The target, a DUF3892 domain-containing protein from Sphingobacteriaceae: MSNRITHIRMSAETGSAEHIVRVKGTNSNGNWENSVAEVITYLKAGYSFYVYAANRSINVTYQKSAAGNEYIKTEPDSTKKDNLLSLPRF

The starting binder, a nanobody (VHH): QVQLVESGGGLVQAGGSLRLSCGASGTFDSIDEMGWYRQASGKQRELVASITSGGSTNYADSVKGRFTISRDNAKNTVYLQMNSLKPEDTAVYYCKATGIINILNHYYWGQGTQVTVSS

Backbone model:
């Protein structure tokens, strides 16, 4: 079962994927909202998350920043920015 | 899936009272919070009152002392007692419920019930 991320909340008005702090999404049970820290915990436990962009599903992973903080991101593609950053804010 | 069914809206004169009810059907693993939001024509949806499964409440300043939220955990039902109603309370009132299904914190909205307070 895949969990789609549909909206992001940023800690700053502009920023990188490192500034995403909360997400909303959907799955077969309906709408959900969780913190990025919770999503990372679930990613580590083997749960799957994705975004839908450019007519395809793109997996969400996590990474550690240079400062050592964990954040979510999508797989790189040919675009200049992470696909998560194109999502609507809430 | 979860469905929220609201009732109790209607037309009432200023100074009057209404009691809203919202029952949750379907299955959460656990229901954390239930509450009421309202949206007046041309305005953003705003919190009116919420209540957790443990009984902790939160009220908008504009309704404190006039509105009381309560809940029946066994029936997964939330109530809003609205006293001393004012024309500015006129809005569509929406029920919201949140809780965990599997691992994620799901949320659901009702379709809304109209409350109209005439002067």
């Amino acid at each position: 079962m895949s969990n789609r991320i549909t909206h992001i909340r940023m800690s700053a008005e502009t920023g990188s994927a490192e500034h995403i702090v909360r997400v909303k999404g959907t799955n077969s049970n309906g709408n959900w909202e969780n913190s990025v820290a919770e999503v990372i915990t679930y990613l580590k436990a083997g749960y799957s998350f994705y975004v839908y962009a450019a007519n395809r599903s793109i997996n969400v992973t996590y990474q550690k920043s240079a400062a050592g903080n964990e954040y979510i991101k999508t797989e790189p593609d040919s675009t200049k920015k992470d696909n998560l950053l194109s999502l609507p804010r809430f | 899936q979860v469905q929220l069914v609201e009732s109790g809206g209607g037309l009432v004169q200023a100074g009057g009272s209404l009691r809203l009810s919202c029952g949750a059907s379907g299955t959460f693993d656990s229901i954390d919070e239930m509450g009421w939001y309202r949206q007046a024509s041309g305005k953003q949806r705003e919190l009116v009152a919420s209540i957790t499964s443990g009984g902790s409440t939160n009220y908008a300043d504009s309704v404190k002392g006039r509105f009381t939220i309560s809940r029946d955990n066994a029936k997964n039902t939330v109530y809003l007692q609205m006293n001393s109603l004012k024309p500015e309370d006129t809005a569509v009132y929406y029920c919201k419920a949140t809780g965990i299904i599997n691992i994620l914190n799901h949320y659901y909205w009702g379709q809304g019930t109209q409350v109209t307070v005439s002067s």

The site comprised target strand residues Lys24, Asn27, Gly30 to Asn34 and Phe49, helix residue Tyr42, and loop residues Asn3, Asn29 and Tyr47. The nanobody engaged it mainly through CDR3, where Ile103 and Leu104 lay against the target's aromatic side chains, and Asn105 and Tyr107 paired backbone to backbone with target Glu33 and Asn31, respectively. Numbering is sequential along each chain, without an antibody scheme, and all replacements were in the binder. All structures and changes in binding were computed, and none was checked by experiment.

The first design carried Asn102→Glu in CDR3, and predicted affinity rose. Asn102 had only grazed target Asn29, and glutamate grazed target Met1 as well. Such marginal contacts did not explain the gain. This design became the baseline, the best so far, on which further replacements were made.

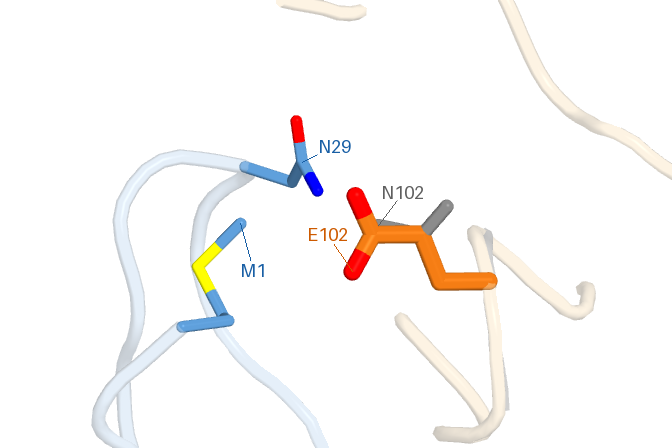
Asn102→Glu near target Met1 and Asn29, with the old side chain gray, the new one orange and target residues blue. In every panel, a dashed line is a polar contact in that particular model; the text follows the consensus of the predictions, so the two can differ.

Phe28→Ile + Leu104→Val was computed to be unfavorable and was discarded. Binder position 28, in CDR1, made no lasting target contact with either residue. The shorter Val104 kept target Trp32 and Phe49 and gained Asn34, but lost Asn3 and Tyr42, while binder Ile103 reached target Phe49. Either replacement could have caused the decline.

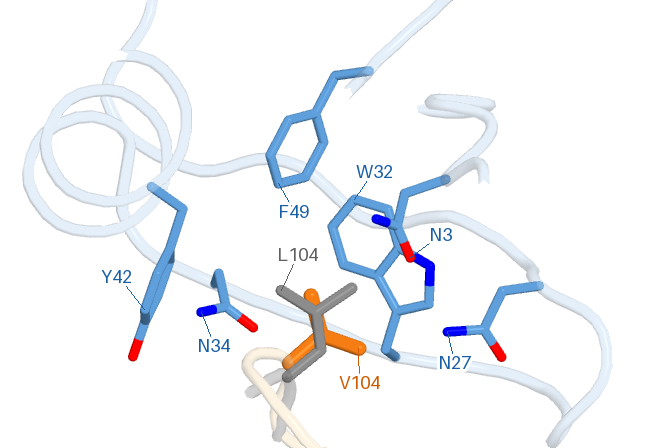
Leu104→Val among target Asn3, Trp32, Asn34, Tyr42 and Phe49.

With Ile103→Pro + Leu104→Val + His106→Leu, computed binding went up. Pro103 kept the packing against target Tyr42 and Tyr47, added Asn3 and Phe49, and moved its backbone hydrogen bond from Tyr42 to Asn34. Val104 retained only target Trp32 and Phe49. Leu106 stayed against target Asn29 and Gly30, giving up histidine's hydrogen bond to Asn27 and its contacts with Asn31 and Trp32.

Nearby, binder Glu102 now lay against target Tyr42 and hydrogen-bonded to Tyr47, binder Asn105 gained a bond to the target Glu33 backbone, and binder Tyr107 left target Lys24. Proline restricts the backbone and stacks well on aromatic rings, so it may have seated the loop better, although its contribution was not isolated. All three replacements entered the baseline.

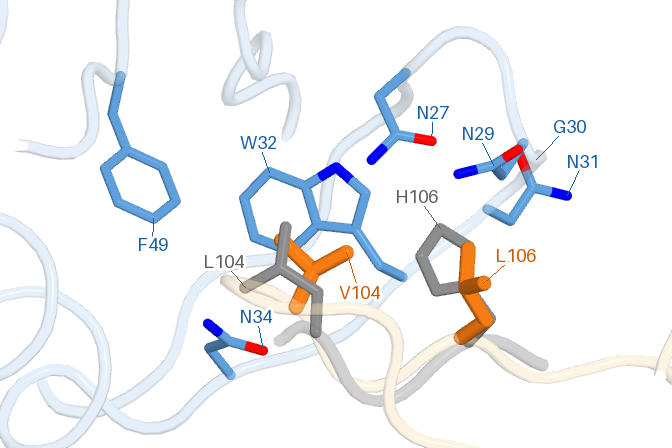
Leu104→Val and His106→Leu with target Asn27, Asn29, Gly30, Trp32 and Phe49.

Gly99→Glu + Asn105→Thr was superior by the score, and both were carried forward. Neither residue at CDR3 position 99 touched the target consistently. Thr105 preserved the main-chain hydrogen bonds to target Glu33 and Asn34 but lacked those that the asparagine side chain had made to Glu33, Asn34 and Glu38. Binder Ile101 lost its packing on target Asn29, and binder Tyr108 its hydrogen bond there. These losses did not account for the improvement. One possibility is that β-branched threonine favored the extended backbone needed for strand pairing.

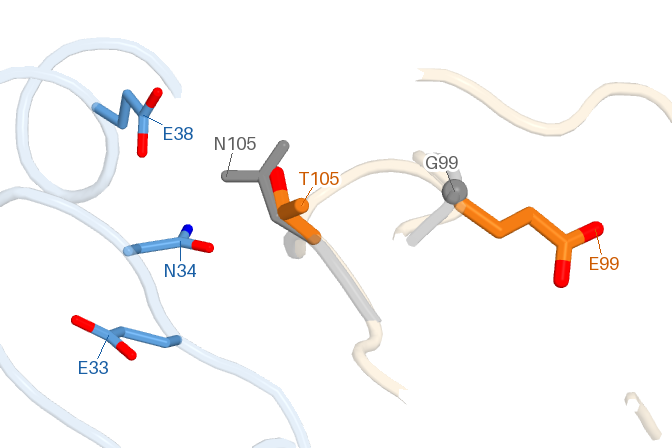
Asn105→Thr and Gly99→Glu, shown with target Glu33, Asn34 and Glu38.

Thr105→Asn + Leu106→Ser was expected to reduce affinity greatly, leaving the baseline unchanged. No reliable bound arrangement was obtained. Because Asn105 had been tolerated earlier, suspicion fell on the small, polar serine, which would cover less of target Asn29 and Gly30 than leucine had.

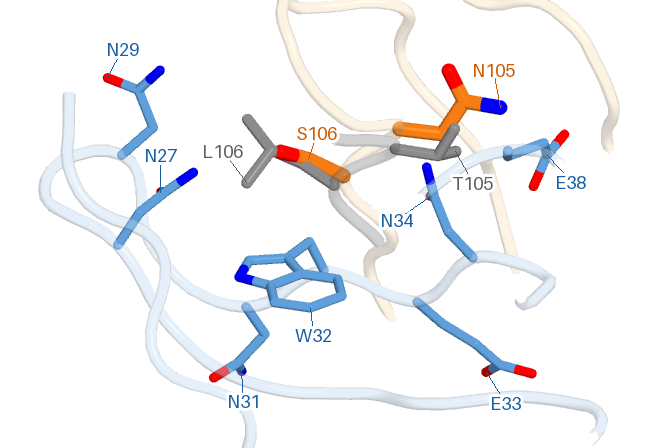
Thr105→Asn and Leu106→Ser beside target Asn27, Asn29, Glu33, Asn34 and Glu38.

After Tyr108→Leu, predicted affinity fell, and tyrosine was retained. It had only brushed target Asn29, whereas leucine made no persistent contact. So small a difference explained little, though the aromatic ring may have helped to support CDR3 itself.

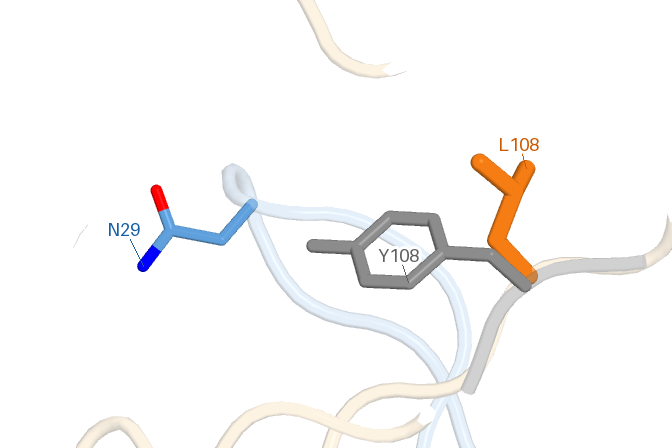
Tyr108→Leu near target Asn29.

Glu102→Asn + Pro103→Ile was far inferior by the score. The binder could no longer be placed with confidence, whereas Glu102 and Pro103 had both rested on target Tyr42. The replacements restored two starting residues, which suggested that what these positions tolerated depended on the rest of the loop.

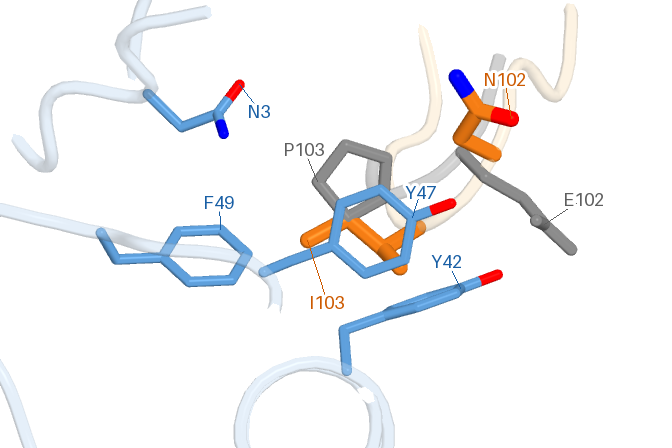
Pro103→Ile and Glu102→Asn, superimposed on the baseline pose, with target Asn3, Tyr42, Tyr47 and Phe49.

For Pro103→Met + Thr105→Ile, computed binding went down sharply, and the geometry of the complex became uncertain. Flexible methionine would lack the compact ring that had met target Tyr42, Tyr47 and Phe49. Isoleucine kept threonine's branching but removed its hydroxyl beside polar target Glu33 and Asn34. The two effects could not be separated.

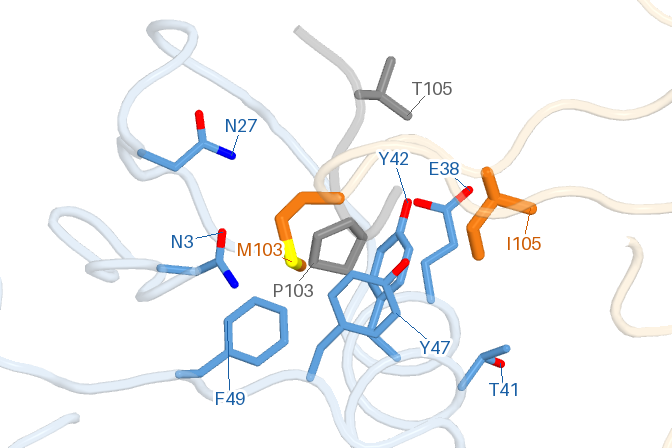
Pro103→Met and Thr105→Ile with target Asn3, Glu38, Tyr42, Tyr47 and Phe49.

Pro103→Thr alone was computed to be strongly unfavorable. Proline's contacts with target Asn3, Tyr42, Tyr47 and Phe49 gave way to an undefined binding mode. This design isolated the importance of Pro103 in the baseline. Since threonine is similar in size, the ring's backbone constraint or nonpolar surface probably mattered more than its volume.

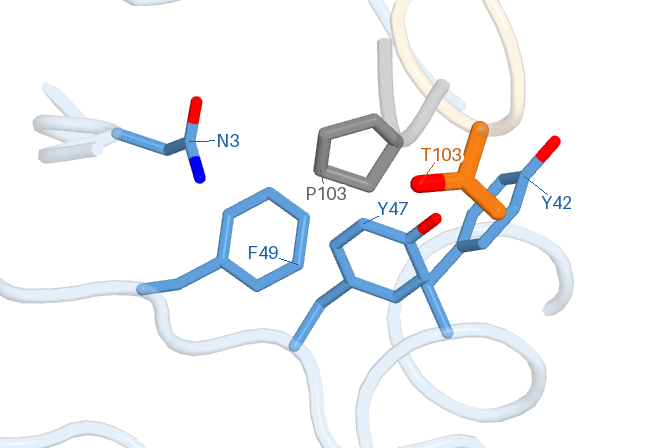
Pro103→Thr, overlaid on the baseline pose, amid target Asn3, Tyr42, Tyr47 and Phe49.

Glu102→Asp made predicted affinity fall steeply, and no dependable complex emerged. Aspartate has the same charge but one fewer methylene group, so negative charge alone was insufficient. Glutamate's longer side chain may have been needed to lie against target Tyr42.

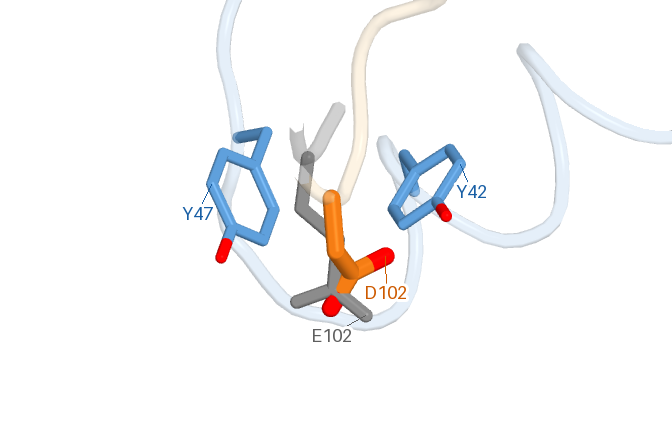
Glu102→Asp, placed on the baseline pose, beside target Tyr42 and Tyr47.

Leu106→Gln + Tyr107→Ser was inferior to the baseline by the score. Gln106 exchanged packing on target Asn29 and Gly30 for a hydrogen bond to Asn27. Ser107 kept the backbone pairing with target Asn31 but lost the ring's contacts with Asn31, Trp32 and Glu33. The new hydrogen bond, and an added contact between binder Val104 and target Asn3, apparently did not repay the lost packing.

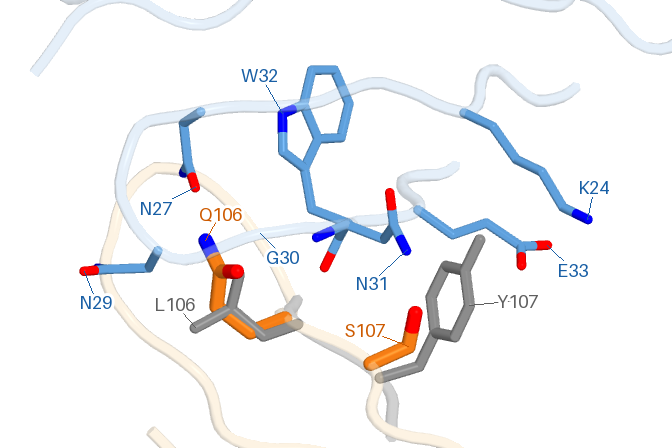
Leu106→Gln and Tyr107→Ser along target Asn27 and Asn29 to Glu33.

The design with Glu102→Tyr + Pro103→Val + Leu106→Phe was expected to reduce affinity substantially. Its position on the target was too uncertain for contacts to be assigned. Removing proline may have sufficed, although the bulkier rings near target Tyr42 and Asn29 could also have contributed.

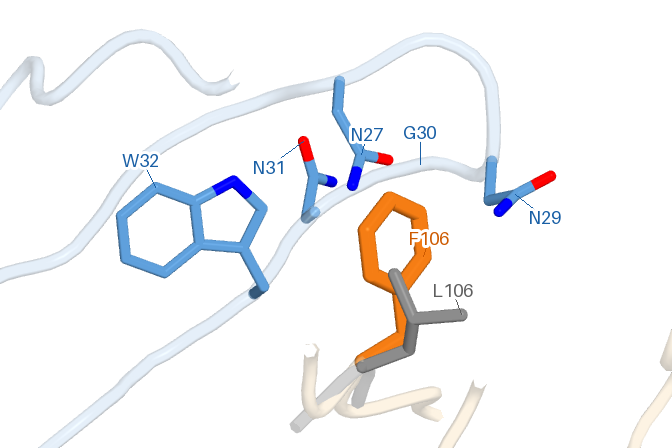
Leu106→Phe, mapped onto the baseline pose, with target Asn27 and Asn29 to Trp32.

With Pro103→Val + Thr105→Phe + Tyr107→Ser, computed binding went far down and no credible interface remained. The design removed the proline that met the target's aromatic cluster and the tyrosine ring that covered target Asn31 to Glu33, while adding bulk at a strand-pairing position. Any of these might have been damaging.

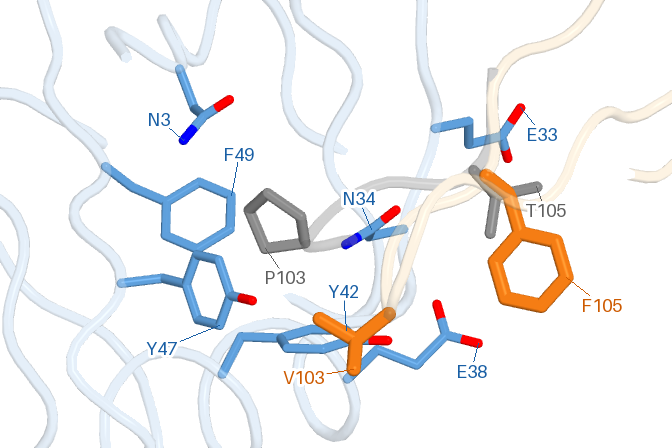
Pro103→Val and Thr105→Phe, overlaid on the baseline pose, with target Glu33, Asn34, Tyr42, Tyr47 and Phe49.

Glu102→Tyr + Leu106→Asn was computed to be unfavorable. Tyr102 still lay against target Tyr42, consistent with reach mattering more than charge for that contact. Asn106 hydrogen-bonded to target Asn27 and the Asn31 backbone but left Asn29 and Gly30, while binder Ile101 regained target Asn29. As with glutamine, added polar bonds at 106 accompanied a poorer result, though neither replacement was tested alone.

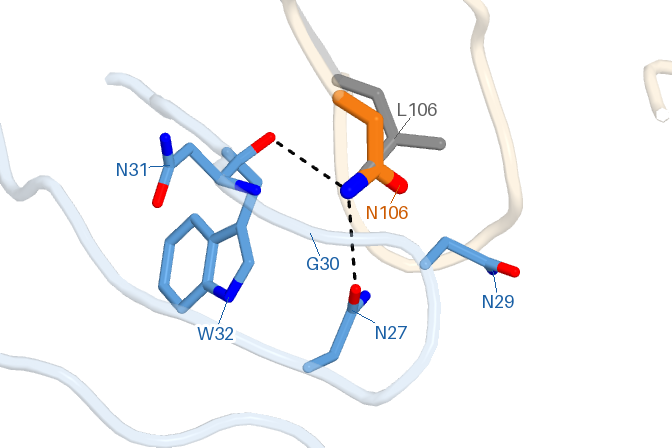
Leu106→Asn beside target Asn27 and Asn29 to Trp32.

Pro103→Ile + Thr105→Ile + Leu106→Phe proved much inferior by the score and yielded no trustworthy placement. Losing proline's fit against target Tyr42, Tyr47 and Phe49 was a plausible cause, so little could be concluded about the larger hydrophobic residues at 105 and 106.

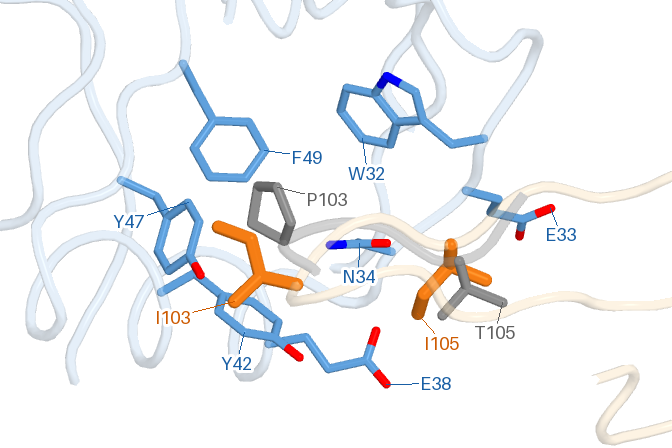
Pro103→Ile and Thr105→Ile, set on the baseline pose, with target Glu33, Asn34, Tyr42, Tyr47 and Phe49.

Following Leu106→Phe + Tyr107→Trp, predicted affinity fell markedly. The bound orientation was unresolved even though binder Glu102 and Pro103 remained. Leucine and tyrosine had together covered target Asn29 to Glu33, and larger rings may have crowded this stretch and disturbed the backbone pairing.

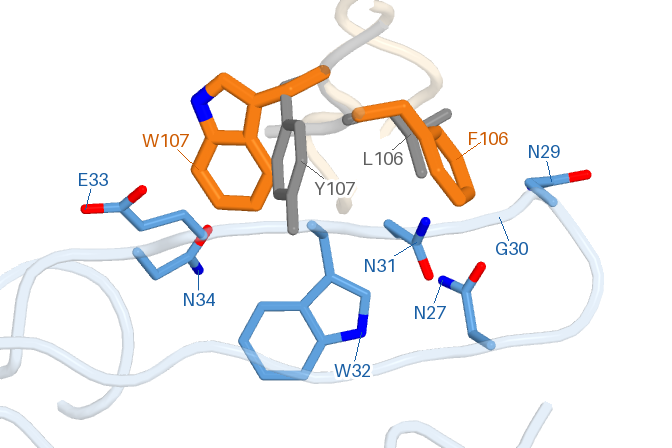
Tyr107→Trp and Leu106→Phe, superimposed on the baseline pose, along target Asn29 to Asn34.

Pro103→Val + Tyr107→Trp was computed to be highly unfavorable, with no well-defined complex. Valine would free the backbone beside the target's aromatic cluster, and tryptophan would need more room over target Asn31 to Glu33. Both designs containing Trp107 fared badly, but each also carried another replacement.

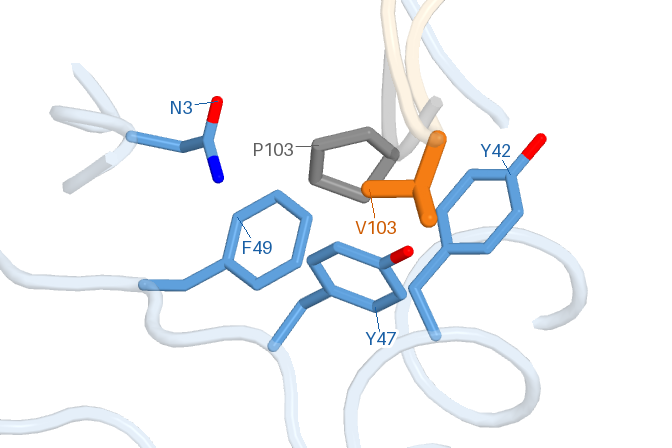
Pro103→Val among target Asn3, Tyr42, Tyr47 and Phe49.

Glu102→Asp + Leu106→Ile + Tyr108→Phe sent computed binding sharply down, and the new contacts could not be established. Asp102 alone had already had such an effect. The consequences of altered branching at 106 and a missing hydroxyl at 108, both near target Asn29, therefore remained unknown.

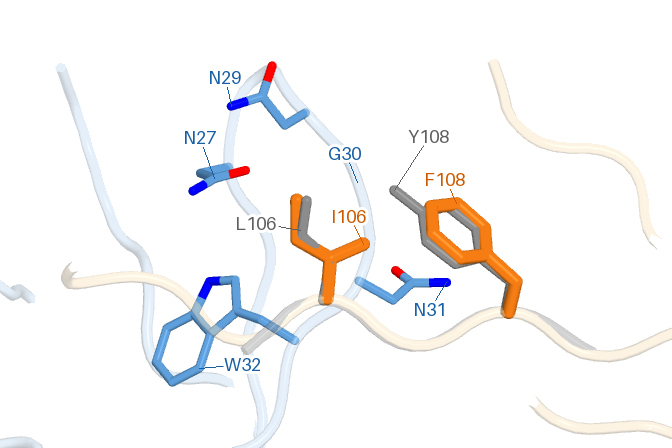
Leu106→Ile and Tyr108→Phe, placed on the baseline pose, with target Asn27 and Asn29 to Trp32.

Pro103→Phe was expected to reduce affinity severely, and no convincing binding mode was found. Phenylalanine might seem a natural partner for target Tyr42, Tyr47 and Phe49, but it is much larger than proline and does not lock the backbone. The result again suggested that loop shape counted for more than hydrophobicity alone.

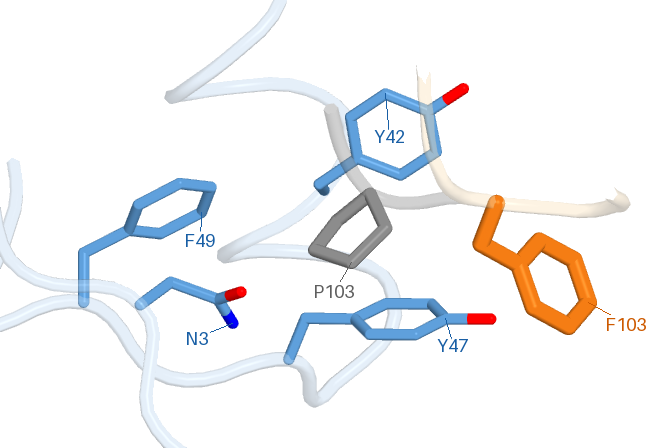
Pro103→Phe, mapped onto the baseline pose, amid target Asn3, Tyr42, Tyr47 and Phe49.

The best design overall was the fourth, which carried Gly99→Glu + Asn102→Glu + Ile103→Pro + Leu104→Val + Asn105→Thr + His106→Leu. Its predicted affinity was far above that of the starting nanobody, and its interface was modelled with confidence.

Its sequence: QVQLVESGGGLVQAGGSLRLSCGASGTFDSIDEMGWYRQASGKQRELVASITSGGSTNYADSVKGRFTISRDNAKNTVYLQMNSLKPEDTAVYYCKATEIIEPVTLYYWGQGTQVTVSS

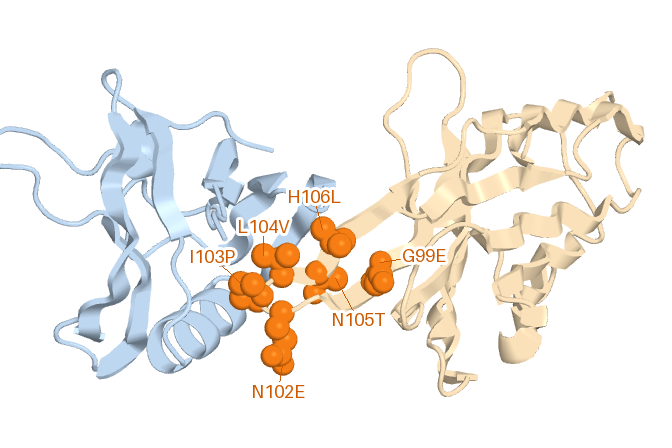
The whole final complex, with the target pale blue, the binder pale orange and side chains differing from the start as orange spheres.

Against this target, the predictions favored an interface carried by CDR3 residues 102 to 107. The first half met the aromatic surface, with a long side chain at 102, preferably glutamate, on target Tyr42, proline at 103 against target Asn3, Tyr42, Tyr47 and Phe49, and an aliphatic residue such as valine at 104 on target Trp32, Asn34 and Phe49. The second half followed the strand, with threonine at 105 pairing through its backbone with target Glu33, leucine at 106 covering target Asn29 and Gly30, and tyrosine at 107 pairing with target Asn31 while lying across Trp32 and Glu33. Binder Tyr108 was preferred to leucine despite little contact.

The clearest changes to avoid were replacing Pro103 and shortening Glu102 to aspartate, each highly unfavorable on its own in the predictions. Evidence from combined replacements, and thus less certain, also argued against polar residues or phenylalanine at 106, serine or tryptophan at 107, and larger hydrophobic residues at 105. Overall, the predictions appeared to favor a constrained, closely packed loop with intact backbone pairing over additional side-chain hydrogen bonds.